# Substitutions in a nanobody designed against a Lysobacter putative thioredoxin

The target is a putative thioredoxin from Lysobacter: MNDGSHPRFFWQFPMRPIREKGLAEALPDDGRLRILFLWGKDCPNCDIAKGQILLTPERFVWPDVDWMHDNVYEDPGMGTHFGLHGIPAFFVFRGAKKLGRISQWPGTDAFVAAIEKLRAAPAPLDSLQELQG

The starting nanobody, numbered sequentially, is: QVQLVESGGGLVQPGGSLRLSCAASGIISSIKAAGWYRQAPGKQRELVARSFSNGYTEYADSVKGRFTISRDNDKSTVYLQMNSLKPEDTAVYYCNIWPVPRRTGKVKSSWGQGTQVTVSS

Every structure and outcome here is a computed prediction, and nothing has been measured.

## Mutant 1

Problem: What follows from changing the nanobody's F to K at position 52, in CDR2?

Solution: Predicted affinity is far lower. The binder's F52 rests against target P14, M15 and R16, whereas the mutant cannot be placed reliably. Lysine probably fails by trading a flat, nonpolar surface for positive charge beside an arginine.

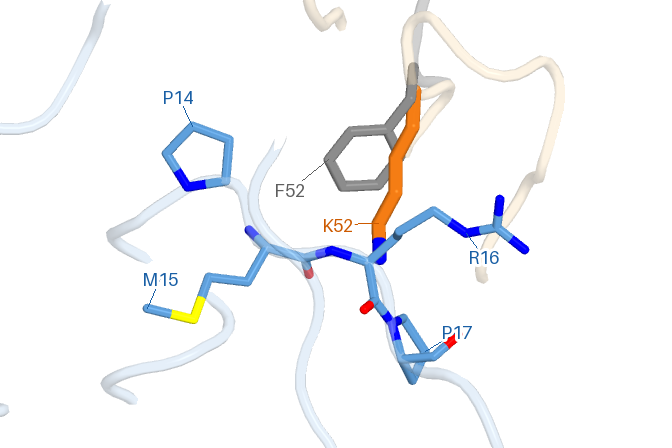
F to K at position 52, overlaid on the parent pose, with the old side chain gray, the new orange, and target P14, M15, R16 and P17 blue. Dashes in these pictures mark polar contacts in a single prediction; the text goes by what most predictions agree on, which may be fewer bonds.

## Mutant 2

Problem: Suppose F to S at position 52 accompanies two CDR3 substitutions, P to V at 101 and G to L at 105. What happens?

Solution: This mutant is far inferior by the score, and its pose is uncertain. It removes both the aromatic ring and the proline lying against target P63; either loss could matter.

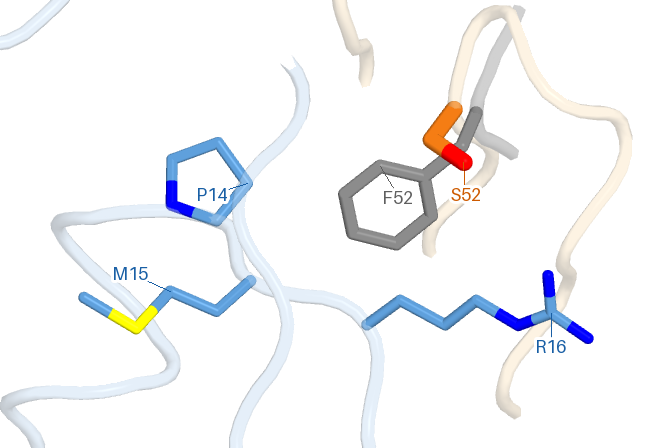
F to S at position 52, beside target P14, M15 and R16.

## Mutant 3

Problem: How does CDR2 respond to F to Y at position 52, N to W at 54 and Y to R at 56?

Solution: By the model, binding is much less likely. No dependable pose emerges. Replacing binder Y56, which covers target R16 and P17, may introduce charge repulsion, though the larger rings could also crowd the site.

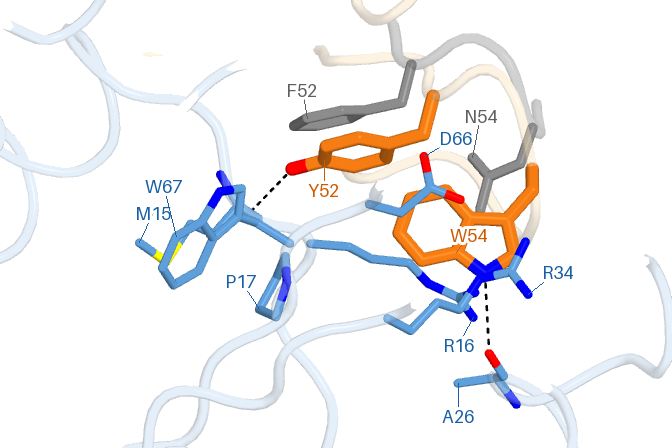
N to W at position 54 and F to Y at 52, near target M15, R16, D66 and W67.

## Mutant 4

Problem: What about A to F at position 33, in CDR1, with N to Y at 54 and G to Y at 105?

Solution: Predicted affinity is lower. Binder F33 meets target P14, and Y54 meets target R16 and D66, while Y105 finds no lasting partner. These added contacts do not explain the decline.

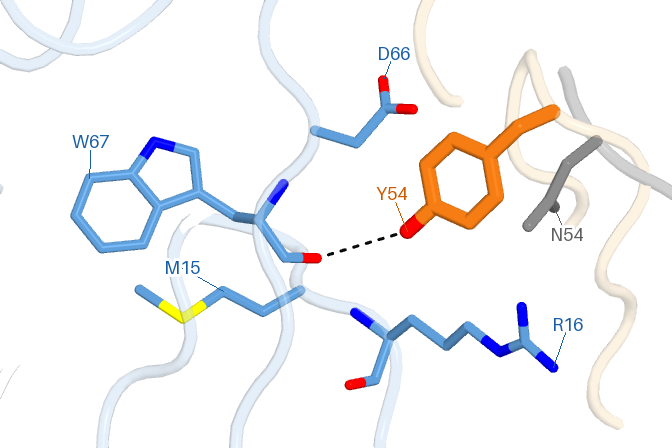
N to Y at position 54, with target M15, R16, D66 and W67.

## Mutant 5

Problem: Where does K to G at position 32, in CDR1, leave the design?

Solution: It is far less likely to bind, by the model. The lysine touches target V61, hydrogen-bonds to the W62 and V65 backbone, and forms a salt bridge with D66. Glycine removes that side chain and may loosen the loop; no convincing pose remains.

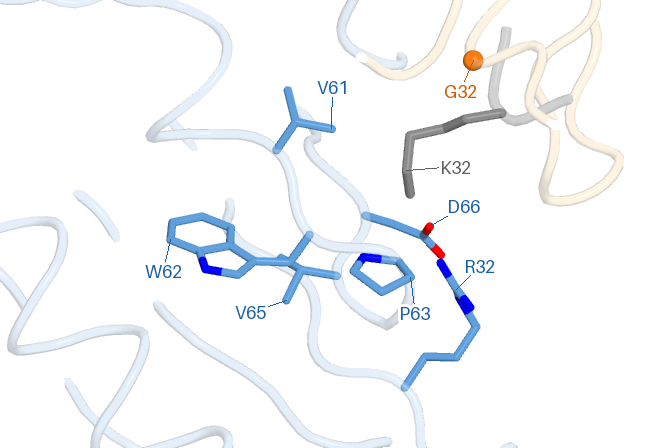
K to G at position 32, facing target V61, W62, V65 and D66.

## Mutant 6

Problem: What does N to D at position 54 do alone?

Solution: Predicted affinity is higher, and this becomes the parent sequence. Asparagine only grazes target R16, but the similarly sized, negative aspartate forms a salt bridge with it, the likely source of the gain. Binder A33 also settles against target P14.

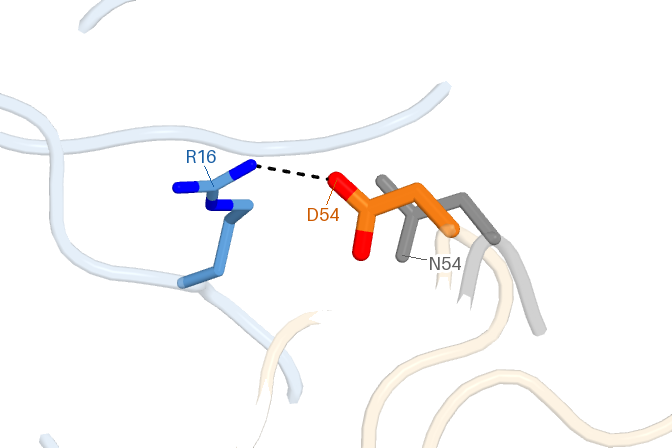
N to D at position 54, beside target R16.

## Mutant 7

Problem: How does R to N at position 50, in CDR2, fare alongside P to V at 101 and V to H at 107, in CDR3?

Solution: The combination is inferior by the score. Position 50 loses its hydrogen bonds to the target's F10 and F13 backbone and its packing against W11. Position 101 keeps only target V61, and the binder shifts, so the cause may be shared.

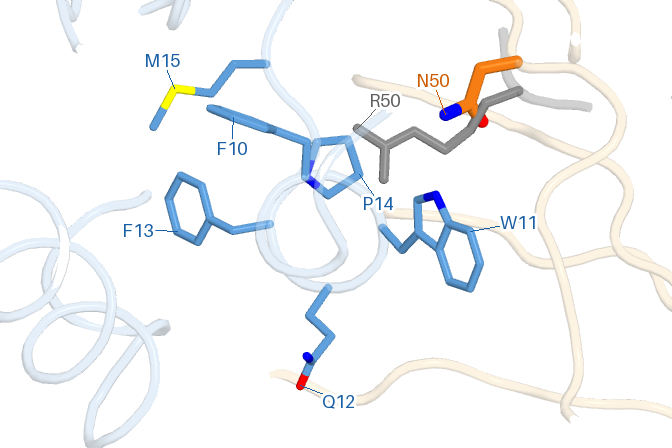
R to N at position 50, along target F10 through M15.

## Mutant 8

Problem: What is the effect of S to N at position 109, in CDR3?

Solution: The mutant is superior by the score and becomes the parent sequence. N109 merely brushes target E58, so the benefit may be indirect: binder W98 gains contact with target E58, and V107 with target V61 and P63, although binder K106 leaves E58.

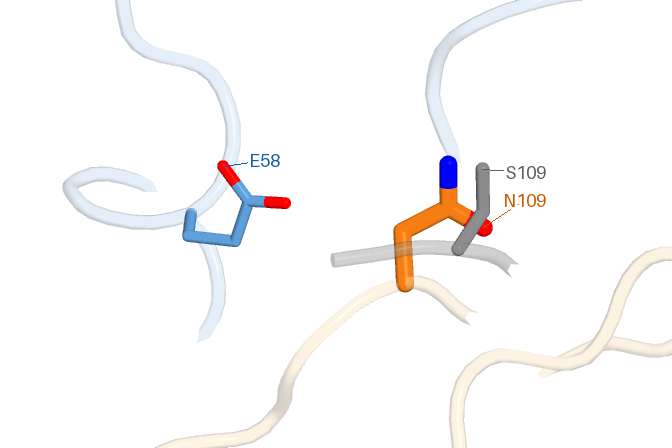
S to N at position 109, near target E58.

## Mutant 9

Problem: What comes of D to Y at position 54?

Solution: Predicted affinity is much lower. Tyrosine lies against target R16 and D66 and hydrogen-bonds to the W67 backbone, but these contacts apparently cannot replace the salt bridge. Binder W98 and V107 also lose some packing.

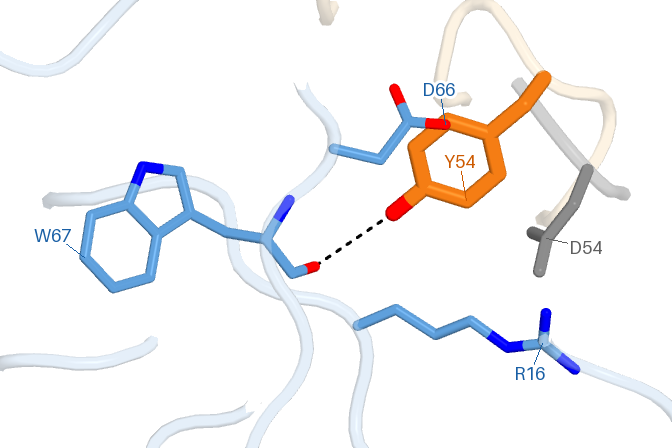
D to Y at position 54, among target R16, D66 and W67.

## Mutant 10

Problem: Does A to G at position 33 matter?

Solution: Yes, the model makes binding far less likely. Alanine scarcely reaches target P14, yet without it the binder shifts, and framework Y37 and Q44 lose hydrogen bonds to target W11 and R8. Glycine's flexibility may unsettle CDR1.

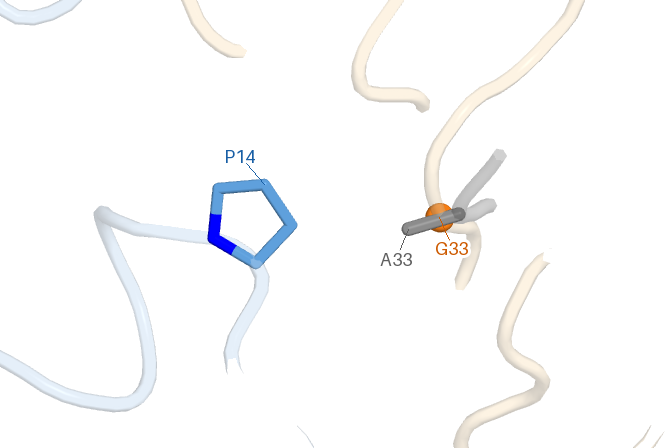
A to G at position 33, near target P14.

## Mutant 11

Problem: How does R to W at position 50 compare with the parent sequence?

Solution: By the score, it is far inferior. Arginine hydrogen-bonds to the target backbone at F10, W11 and F13. Tryptophan contacts target W11 and P14 but keeps only the F10 bond, suggesting that this site needs arginine's multiple donors.

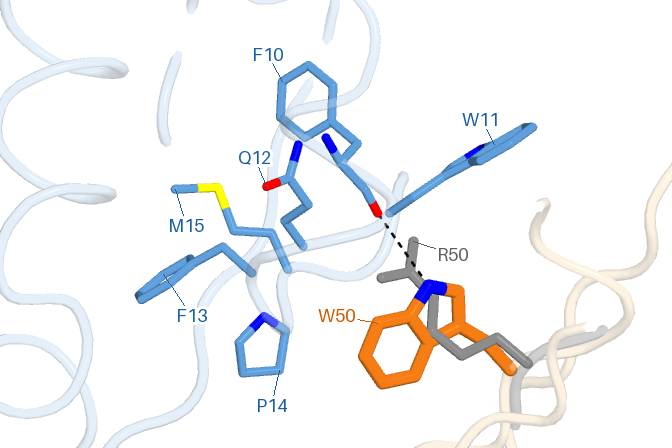
R to W at position 50, along target F10 through M15.

## Mutant 12

Problem: What should we expect from K to V at position 32?

Solution: Predicted affinity is about unchanged, and the parent sequence stays. Valine gives up the backbone bonds and the salt bridge to target D66, but still touches target V61 and removes a positive charge near target R32. Given glycine's result, packing or loop support may matter more here than charge.

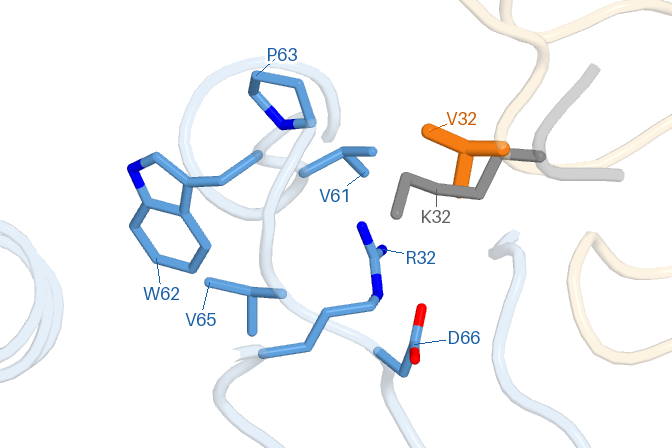
K to V at position 32, with target R32, V61 and D66.

## Mutant 13

Problem: What if K to L at position 32 joins D to W at 54 and, in CDR3, W to L at 98?

Solution: Modelled affinity is far lower, with no trustworthy pose. The mutant sacrifices its charge pairs with target R16 and D66, plus the broad ring spanning target P14, P57, E58 and V61. Their separate costs are unknown.

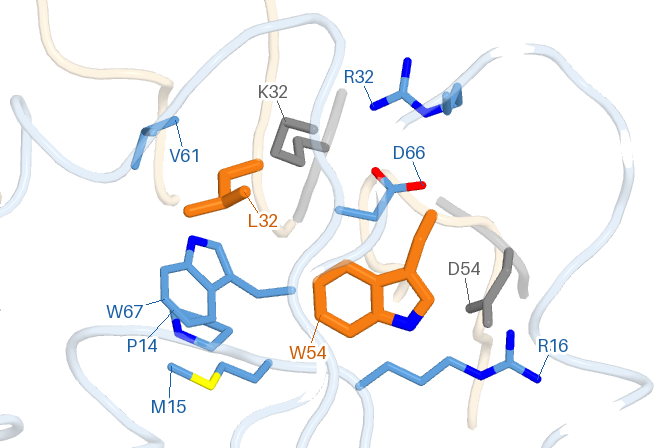
K to L at position 32 and D to W at 54, near target R16, V61 and D66.

## Mutant 14

Problem: How does D to A at position 54 turn out?

Solution: It is much less likely to bind, by the model. The bridge to target R16 disappears, and binder E46 and R50 lose interactions with target W11. Small alanine and large tyrosine both suffer, which points to charge as the useful feature.

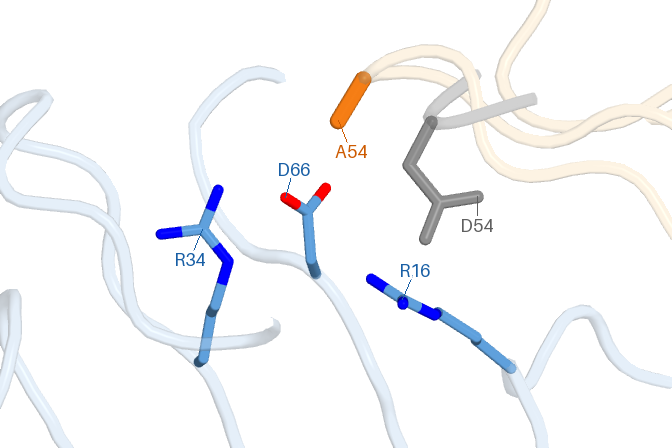
D to A at position 54, with target R16, R34 and D66.

## Mutant 15

Problem: What results from V to Y at position 107?

Solution: The score rates it inferior. Valine nestles against target V61 and P63, while tyrosine only skims target E58, and some hydrogen bonds elsewhere vanish. The ring may be too large for this nonpolar patch.

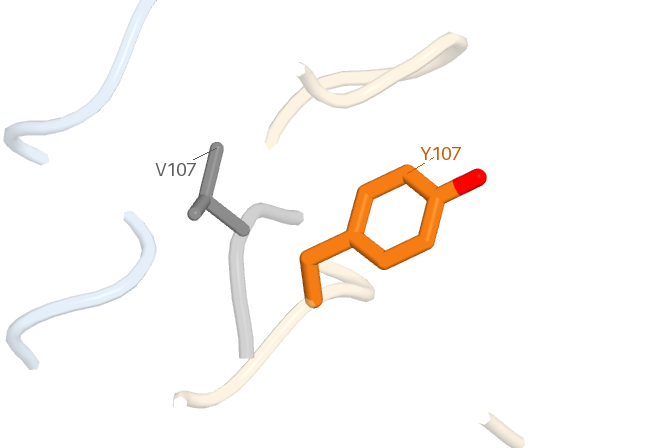
V to Y at position 107, with the parent overlaid on the new pose and no target residue near enough to draw.

## Mutant 16

Problem: Consider P to L at position 101, R to D at 103 and K to G at 108. How does this CDR3 perform?

Solution: Predicted affinity is higher, so all three substitutions enter the parent sequence. Positions 101 and 103 have no stable target contact before or after. Position 108 largely releases target E58, while binder N109 closes against it. The contacts offer no clear explanation, and no single substitution can be credited.

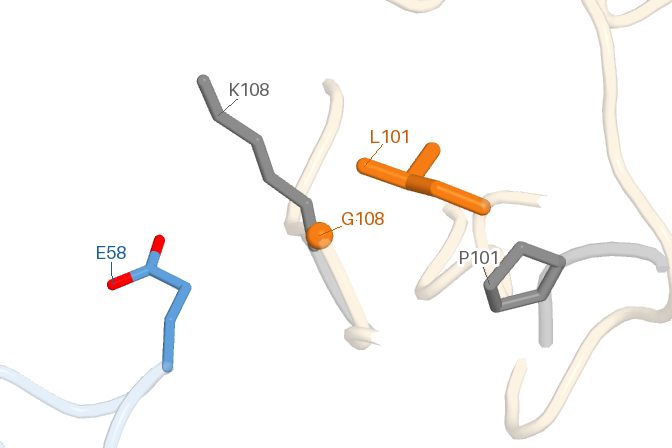
K to G at position 108 and P to L at 101, with target E58.

## Mutant 17

Problem: What does Y to R at position 56 do by itself?

Solution: Binding becomes less likely, by the model. Arginine still touches target R16 but loses P17 and brings like charges together, a plausible penalty.

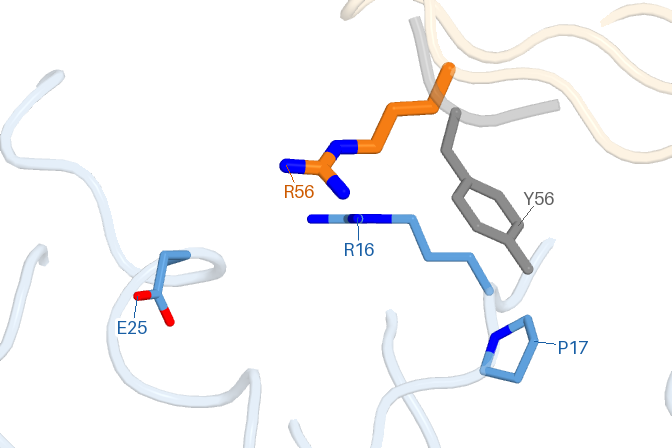
Y to R at position 56, near target R16, P17 and E25.

## Mutant 18

Problem: How do F to L at position 52, W to F at 98 and V to S at 107 fare together?

Solution: They are far inferior by the score. Position 52 loses target M15, and 107 leaves target V61, W62 and P63. Binder F98 gains target Q12 and F13, but framework contacts thin out. Smaller side chains may cover these nonpolar surfaces less well.

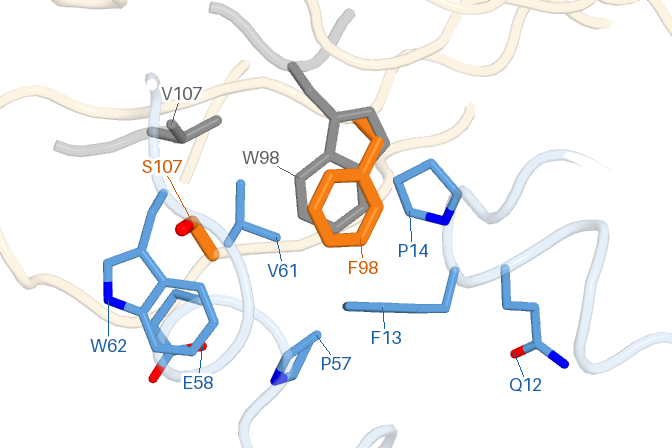
W to F at position 98 and V to S at 107, near target Q12, F13, P14, P57 and V61.

## What this target wants

The best design is mutant 16, far superior to the start by the score and confidently posed: QVQLVESGGGLVQPGGSLRLSCAASGIISSIKAAGWYRQAPGKQRELVARSFSDGYTEYADSVKGRFTISRDNDKSTVYLQMNSLKPEDTAVYYCNIWPVLRDTGKVGNSWGQGTQVTVSS

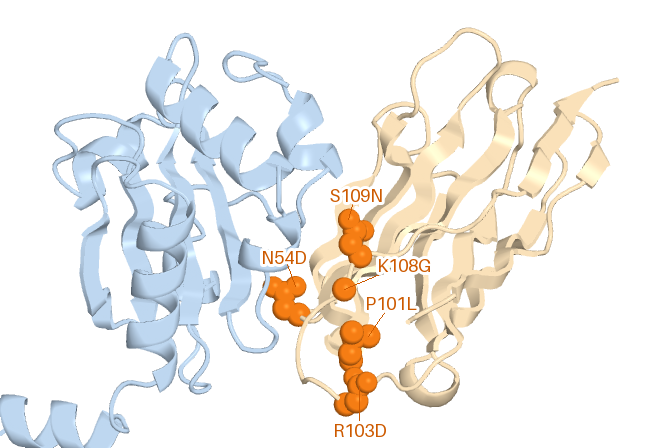
The final complex, with the target pale blue, the binder pale orange and side chains differing from the start as orange spheres.

It carries N to D at position 54, P to L at 101, R to D at 103, K to G at 108 and S to N at 109.

In CDR2, the predictions favor hydrogen-bond donors from R50, aromatic F52 and Y56 over target P14 through P17, and negative D54 opposite target R16. In CDR3, they favor broad W98 across target P14, P57 and V61, compact V107 against target V61 through P63, and N109 beside target E58, although W98 is never varied alone. Framework positions 37 and 44 through 47, never substituted, hold target R8 and W11.

The predictions discourage glycine at binder positions 32 and 33, positive charge at 52 or 56, loss of the acid at 54, and bulky rings at 50 or 107. They reward matching charge and shape more reliably than simply adding contacts.